The target was the protein component of ribonuclease P from Planctomycetia, part of the enzyme that trims precursor tRNAs. Its binding site combined a partly hydrophobic helix with neighboring strands, loops and helical segments rich in arginine and lysine.

Target sequence: MKPSNQPPPANQRFRAAMRVKRGVDFAVVFRVGKVAADESLVVHAIRNSLPHTQLGLSVSKKVGNAPVRNRWKRVIREAFRTSYAELPSGMRLIIRPRKGAMPDFHQVRRSLRRLAKRLGKQVGCHPERAGQSGN

Starting sequence of the 75-residue minibinder: DFDFDDYFDDDEDEFLYYVLAYDYYKAIKSTESEANLSKNFAVLFKIFKKYKKLGLSKEEFIDKVKKEFQEYLKQ

Predicted starting complex, target first:
């Protein structure tokens, strides 16, 4: 019997259904979505009709060559995967790196969490833990 | 009333091409079913990407995209 590595917890796996796949869905989010930005990221969002939040990436050639763009994609996907349980549900997010920013995992993850929380309020999504009405 | 000039002063390419393709599509198809929108937009965006990588002048790009997409829509 050989030992096996445990997979990441299910709430941290990046699944194919979490991807924004259609070009028209990118376009709609870019055109009519809410936007939040900080020093690392620009995040566009709309509310979707799904029970889970989706991620799309738009990494411009202006951020660097192919290796740099691939690092950005990996870092953003990892930040999304590891933060997923804390993000508002029911959003479609398109994330772009800021020009001049570095693909640092800790900065990107902090930015993603902060910006997605802000956007969740703007598009009418609540954190997964609490749905209490408070006037 | 659509004006390609609003989008070609910036060399930001992928984000602006999504917005450009969407705005162009809506200008020639103001209403569309969800299924037709997704199908036809995918074709339009593929046409945009084809001519984008050729390094055409703005006028050549616009002409080729319009011609090819309008021919597709005649089907």
């Amino acid at each position: 019997m050989k030992p096996s590595n445990q997979p990441p917890p299910a709430n941290q796996r990046f699944r194919a259904a979490m991807r924004v796949k259609r070009g028209v869905d990118f376009a709609v989010v870019f055109r009519v979505g809410k936007v939040a930005a900080d020093e690392s990221l620009v995040v566009h969002a709309i509310r979707n009709s799904l029970p889970h939040t989706q991620l799309g990436l738009s990494v411009s050639k202006k951020v660097g060559n192919a290796p740099v763009r691939n690092r950005w994609k990996r870092v953003i996907r990892e930040a999304f995967r590891t933060s997923y349980a804390e993000l508002p549900s029911g959003m479609r997010l398109i994330i772009r790196p800021r020009k001049g920013a570095m693909p640092d995992f800790h900065q990107v993850r902090r930015s993603l969490r902060r910006l997605a929380k802000r956007l969740g309020k703007q598009v009418g999504c609540h954190p997964e833990r609490a749905g209490q009405s408070g006037n | 009333d659509f004006d390609f000039d609003d989008y070609f002063d910036d060399d930001e390419d992928e984000f602006l091409y999504y917005v450009l393709a969407y705005d162009y599509y809506k200008a020639i198809k103001s209403t569309e079913s969800e299924a037709n929108l997704s199908k036809n937009f995918a074709v339009l965006f593929k046409i945009f990407k084809k001519y984008k990588k050729l390094g055409l002048s703005k006028e050549e790009f616009i002409d080729k995209v319009k011609k090819e997409f309008q021919e597709y829509l005649k089907q």

All structures and changes in binding described here were computational predictions, unconfirmed by measurement.

The binder began with an acidic N-terminal loop followed by three helices. Its Phe15, Tyr18, Tyr22, Leu37 and Phe41 lay against the target helix running from Gly23 to Val32, while its acidic residues paired with target Arg22, Arg31 and Lys62. Each round was compared with the parent sequence, the best design up to that point.

## Round 1

With Asp5Ser, Asp9Glu, Phe15Leu and Val19Asp, the variant was expected to be a much stronger binder and became the parent sequence. Two loop positions gained steady contacts: Ser5 lay against target Ser58 and Val59, hydrogen-bonding to the latter's backbone, while Glu9 formed a salt bridge with target Lys61 and a backbone hydrogen bond with Lys62. In the first helix, Leu15 kept phenylalanine's contact with target Phe30 but lost His44. Asp19 formed a salt bridge and a hydrogen bond with target Arg31, which valine had only grazed.

The binder also shifted, pairing its Asp6 with target Arg69 and Lys73 and bonding the backbone of its Phe8 to that of Lys61. Better charge pairing and an anchored loop probably helped, although no mutation could be credited alone.

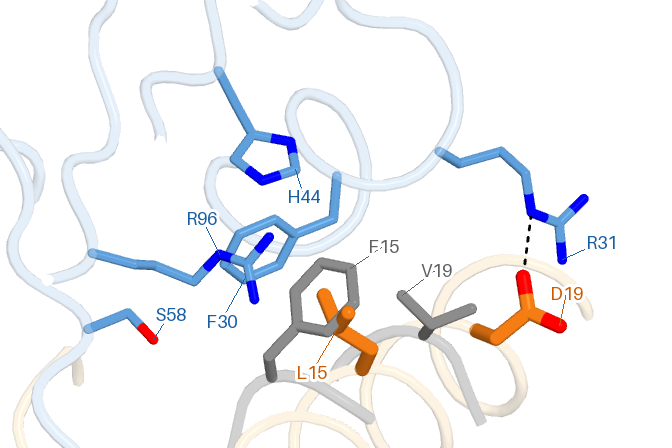
Phe15Leu and Val19Asp near target Phe30, Arg31 and His44, with old side chains in gray, new ones in orange and target residues in blue. These views use one predicted model apiece and draw its polar contacts as dashes; the text counts only contacts that most of the models share.

## Round 2

Asp3Asn and Asn36Lys gave a design expected to be a stronger binder, and both were carried forward. Loop residue Asn3 hydrogen-bonded to the backbone of target Leu57, where aspartate had made no steady contact. An amide can donate hydrogen bonds that a carboxylate cannot, a plausible reason for the gain. Position 36, in the second helix, stayed off the interface, though an indirect contribution remained possible.

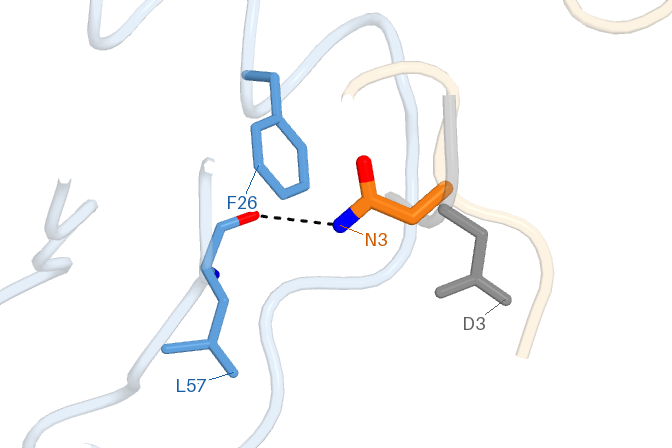
Asp3Asn near target Phe26 and Leu57.

## Round 3

Glu9Pro, Asp19Gly, Asp23Tyr and Leu37Val were expected to make a much weaker binder, and the parent sequence was kept. No reliable complex was predicted, leaving only the old contacts to interpret. The mutations removed salt bridges to target Lys61 and Arg31 and shortened a side chain resting on target Val24. Proline also lacks a backbone NH, and glycine tends to destabilize helices.

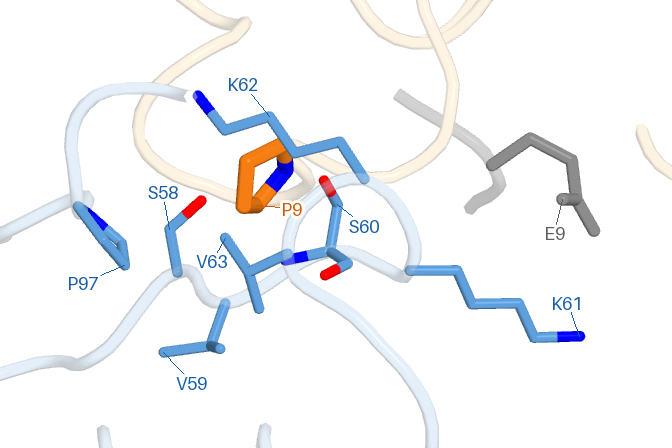
Glu9Pro overlaid on the parent's pose, near target Ser60, Lys61 and Lys62.

## Round 4

The variant carrying Ala42Lys and Gln70Asn was expected to be a weaker binder and was set aside. These positions, in the second and third helices, had no steady target contact before or after, so the contacts did not explain the loss.

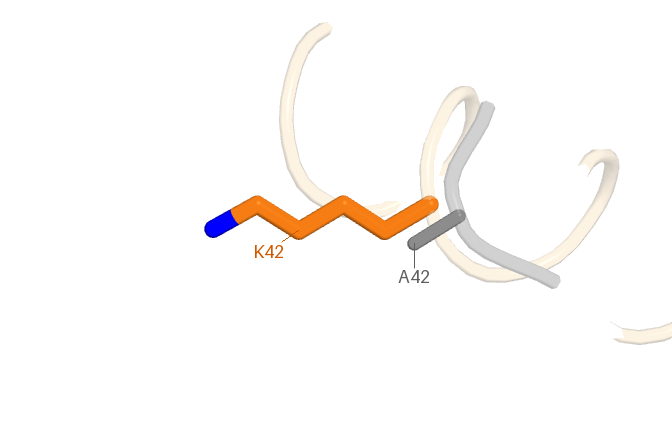
Ala42Lys, with no target residue close enough to be drawn.

## Round 5

After Asp1Glu and Lys58Glu, the design was expected to be a much weaker binder, and neither mutation was kept. Its placement on the target became uncertain. Asp1 had only brushed target Arg19, and the binder's Lys58, in the third helix, had no steady partner on the target. The old contacts offered no explanation.

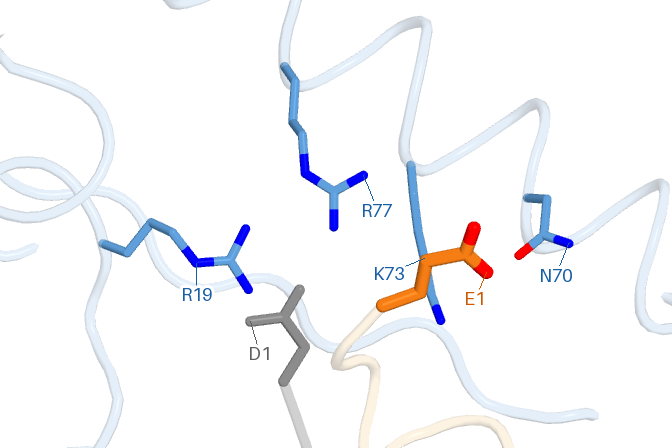
Asp1Glu overlaid on the parent's pose, near target Arg19, Lys73 and Arg77.

## Round 6

Asp1Glu with Asp63Glu was expected to give an equally strong binder, or nearly so, and the parent sequence stood. The longer Glu1 reached target Arg19 to form a salt bridge, while position 63 stayed off the interface. A charge pair at a flexible terminus may be worth little. The tolerance of Glu1 here pointed to Lys58Glu as the likelier problem in round 5, perhaps through the binder's own fold.

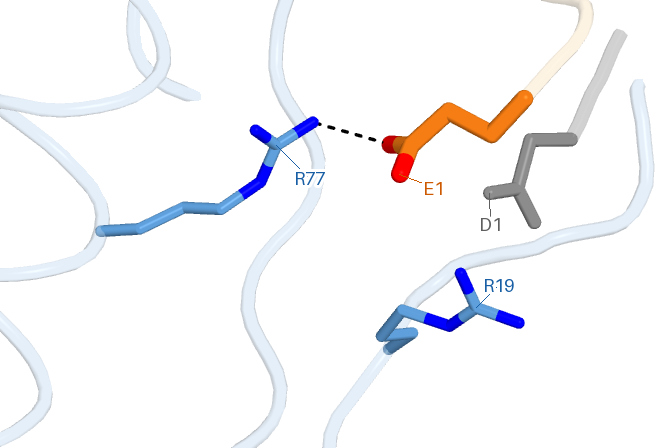
Asp1Glu near target Arg19 and Arg77.

## Round 7

Leu37Ile and Leu54Glu, both in the second helix, left a design expected to be a comparable binder, and were not adopted. Isoleucine, which branches closer to the backbone, lost leucine's contact with target Val24, suggesting that this contact was dispensable. Position 54 made no steady target contact in either form.

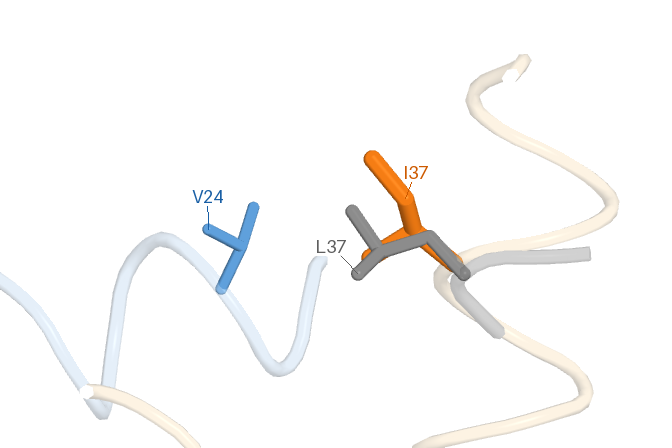
Leu37Ile beside target Val24.

## Round 8

Combining Asp6Glu, Glu9Met, Leu15Val and Tyr25Phe was expected to yield a much weaker binder, so the parent sequence remained. The variant could not be placed reliably. Methionine could not replace Glu9's salt bridge with target Lys61, and valine offered less reach toward target Phe30. The subtler mutations altered the binder's partners for target Lys73 and for Val24 and Val28. Any of these could have contributed.

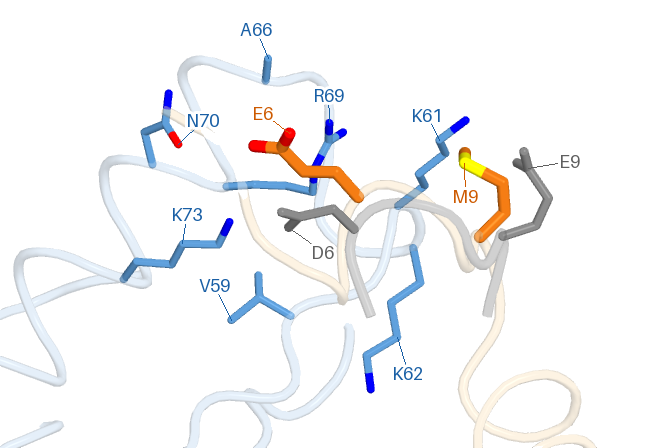
Glu9Met and Asp6Glu overlaid on the parent's pose, near target Lys61, Lys62, Arg69 and Lys73.

## Round 9

The design with Asp1Glu, Asn3Asp, Leu15Lys and Ala27Asn was expected to be a much weaker binder and was discarded. No dependable binding position emerged. Asn3Asp removed the amide that had bonded to target Leu57, and Leu15Lys put a positive charge where leucine had met target Phe30, on an already basic surface. These seemed likelier causes than the previously tolerated Glu1 or the change at binder position 27, which had no steady contact.

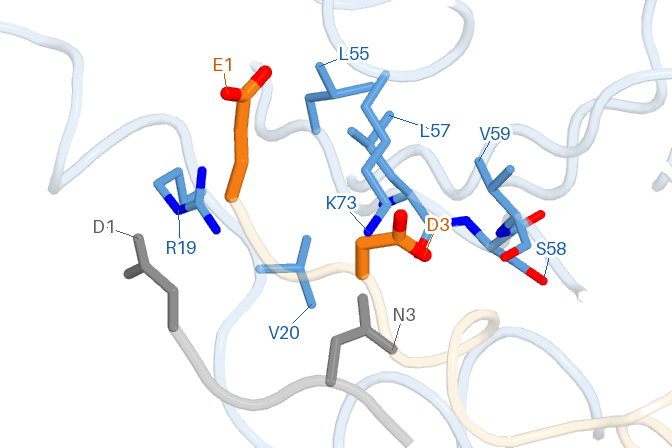
Asn3Asp and Asp1Glu overlaid on the parent's pose, near target Arg19 and Leu57.

## Round 10

Phe8Gly and Tyr22Leu were expected to produce a much weaker binder and were dropped. The binding arrangement was again unresolved. Tyr22 had spread across target Ala27, Val28, Arg31 and Val32, a surface leucine would probably cover less well. Phe8 had bonded to target Lys61 through its backbone, which glycine could also do, but the added flexibility may have loosened the loop.

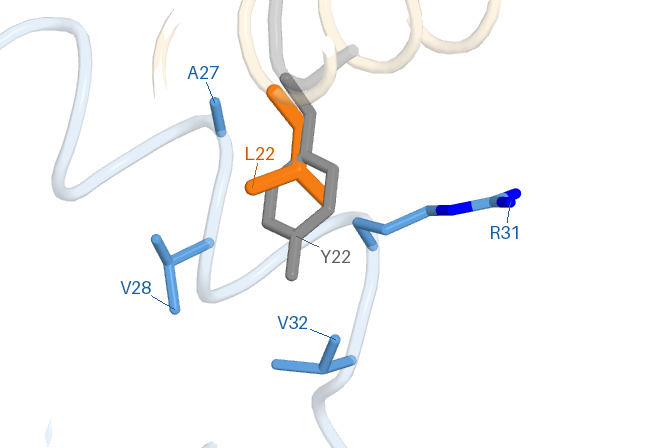
Tyr22Leu near target Ala27, Val28, Arg31 and Val32.

## Round 11

With Ser5Met, Asp11Glu, Tyr18Val and Tyr25Phe, the design was expected to be a much weaker binder, and the parent sequence was retained. The prediction gave no trustworthy complex. Tyr18 had covered target Gly23, Phe26, Ala27 and Phe30, far more than valine could span. Lengthening Asp11 may have disturbed its bonds to target Ser60, Lys62 and Arg96, and methionine may have crowded the space beside target Ser58.

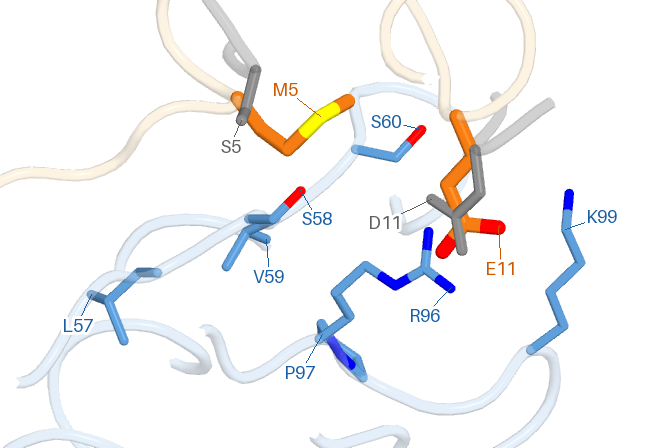
Asp11Glu and Ser5Met near target Ser58, Ser60 and Arg96.

## Round 12

Ser5Asp and Asp19Ser gave a variant expected to be a weaker binder, which was not kept. Asp5 gave up serine's contact with target Ser58 for a salt bridge with Lys73. Ser19 hydrogen-bonded to target Arg31 but could not pair with its charge. The new salt bridge apparently did not make up for these losses.

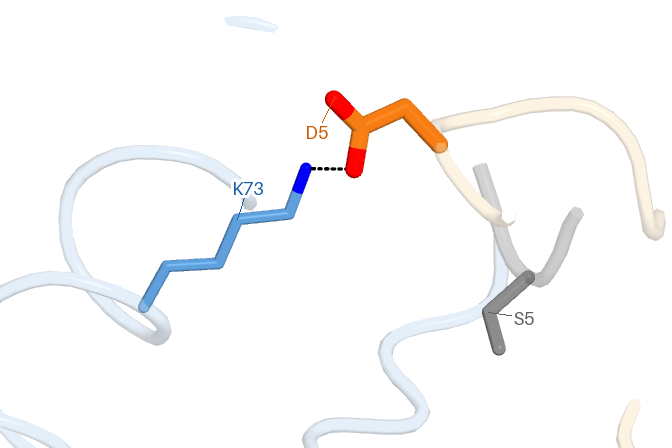
Ser5Asp near target Lys73, with the parent overlaid on the new pose.

## Round 13

Asp11Leu with Leu37Ile was expected to be a weaker binder, leaving the parent sequence in place. Leu11, at the start of the first helix, still touched target Arg96 but lost the hydrogen bond to Ser60 and the salt bridges to Lys62 and Arg96. Ile37 again lost target Val24. Since that mutation had been tolerated in round 7, removing the aspartate was the likelier cause.

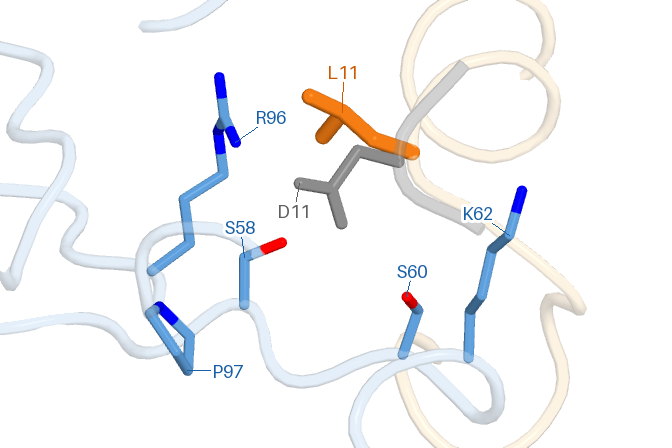
Asp11Leu near target Ser60, Lys62 and Arg96.

## Round 14

Phe8Asn and Leu15Gln were expected to result in a much weaker binder and were rejected. No convincing complex formed in the prediction. Both exchanged hydrophobic side chains for amides. Glutamine was probably a poorer partner for target Phe30, and asparagine may have changed the loop shape behind the backbone bond to target Lys61.

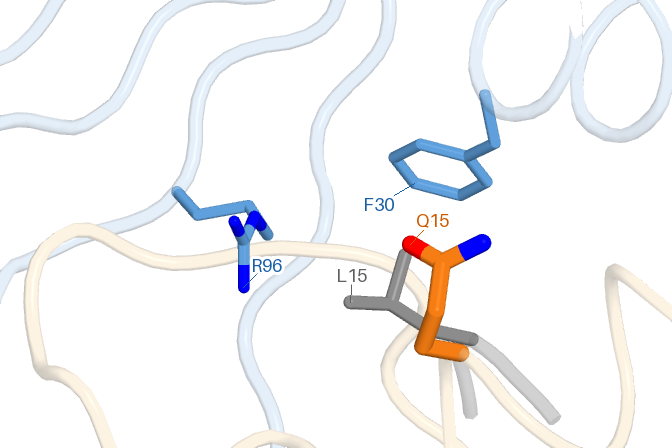
Leu15Gln overlaid on the parent's pose, near target Phe30 and Arg96.

## Round 15

The design carrying Tyr17Phe and Glu32Val was expected to be a stronger binder and became the parent sequence. Neither position, one in the first helix and one in the following loop, made steady target contact before or after. The binder's Glu9 gained packing against target Lys61, but the contacts did not show how the mutations helped.

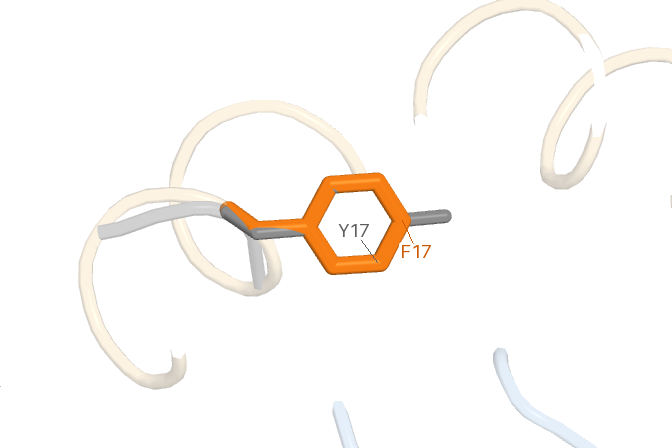
Tyr17Phe, with no target residue close enough to be drawn.

## Round 16

Asp1Ser, Glu9Tyr, Asp10Ala and Tyr25His were expected to make a much weaker binder and were not carried forward. The binder shifted, and none of the new residues held a steady contact. Glu9's bonds to target Lys61 and Lys62 disappeared, as did Tyr25's packing on Val24 and Val28 and the salt bridge from binder Asp11 to Lys62. Stripping negative charge from the loop probably reduced its attraction to this basic region.

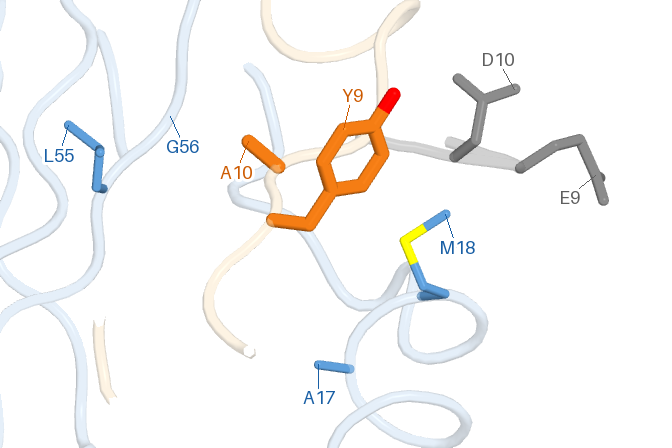
Glu9Tyr and Asp10Ala near target Ala17, Met18, Leu55 and Gly56, with the parent overlaid on the new pose.

## Round 17

With Phe8His, Tyr22Asp, Tyr25Leu and Phe41Tyr, the variant was expected to be a much weaker binder, and the parent sequence stood. Its position on the target could not be established. Besides altering the loop, the mutations removed the rings that had covered target Val24, Ala27 and Val28, and added a hydroxyl to the one against Gly23 and Val24. Poorer hydrophobic packing was a plausible cause.

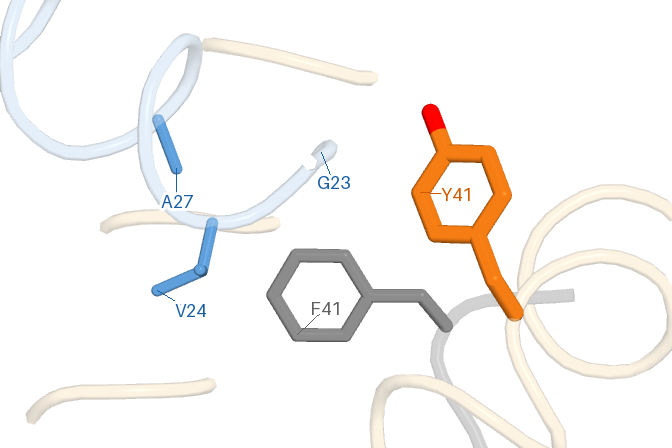
Phe41Tyr overlaid on the parent's pose, near target Gly23, Val24 and Ala27.

## The final design

The best design came from round 15 and carried Asp3Asn, Asp5Ser, Asp9Glu, Phe15Leu, Tyr17Phe, Val19Asp, Glu32Val and Asn36Lys. It was expected to be a much stronger binder than the starting design, and its interface was predicted with confidence.

Final sequence: DFNFSDYFEDDEDELLFYDLAYDYYKAIKSTVSEAKLSKNFAVLFKIFKKYKKLGLSKEEFIDKVKKEFQEYLKQ

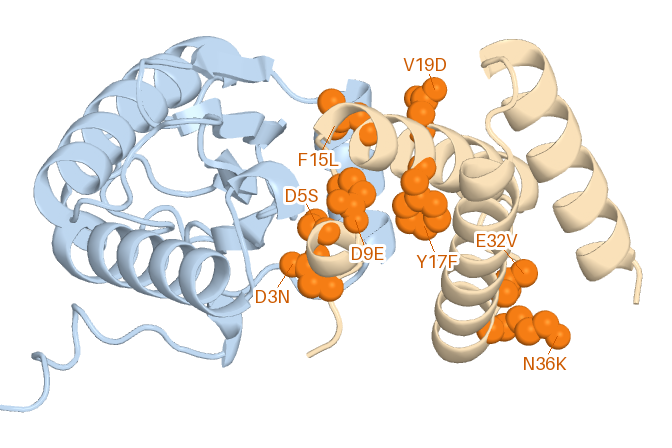
The final complex, with the target in pale blue, the binder in pale orange and side chains that differ from the start as orange spheres.

The predictions favored a binder that covered the target's exposed helix with large hydrophobic side chains: Leu15 on target Phe30, Tyr18 across Gly23, Phe26, Ala27 and Phe30, Tyr22 and Tyr25 around Val28, and Phe41 on Gly23 and Val24. Around this patch they favored acids, with Asp6 facing target Lys73, Glu9 facing Lys61, Asp11 bridging Lys62 and Arg96, Asp19 and Asp23 sharing Arg31, and Glu34 facing Arg22. The binder's loop did best with small polar Asn3 and Ser5 along target Leu57 and Ser58, and with Phe8 and Glu9 bonded to the backbone of Lys61 and Lys62.

The changes to avoid were removing the acids at binder positions 9, 11 and 19, replacing Phe8, and making positions 15, 18 or 22 smaller or more polar. Because mutations always came in groups, these preferences remained inferences. An extra salt bridge did not guarantee stronger predicted binding, and positions away from the interface could not be assumed harmless to change.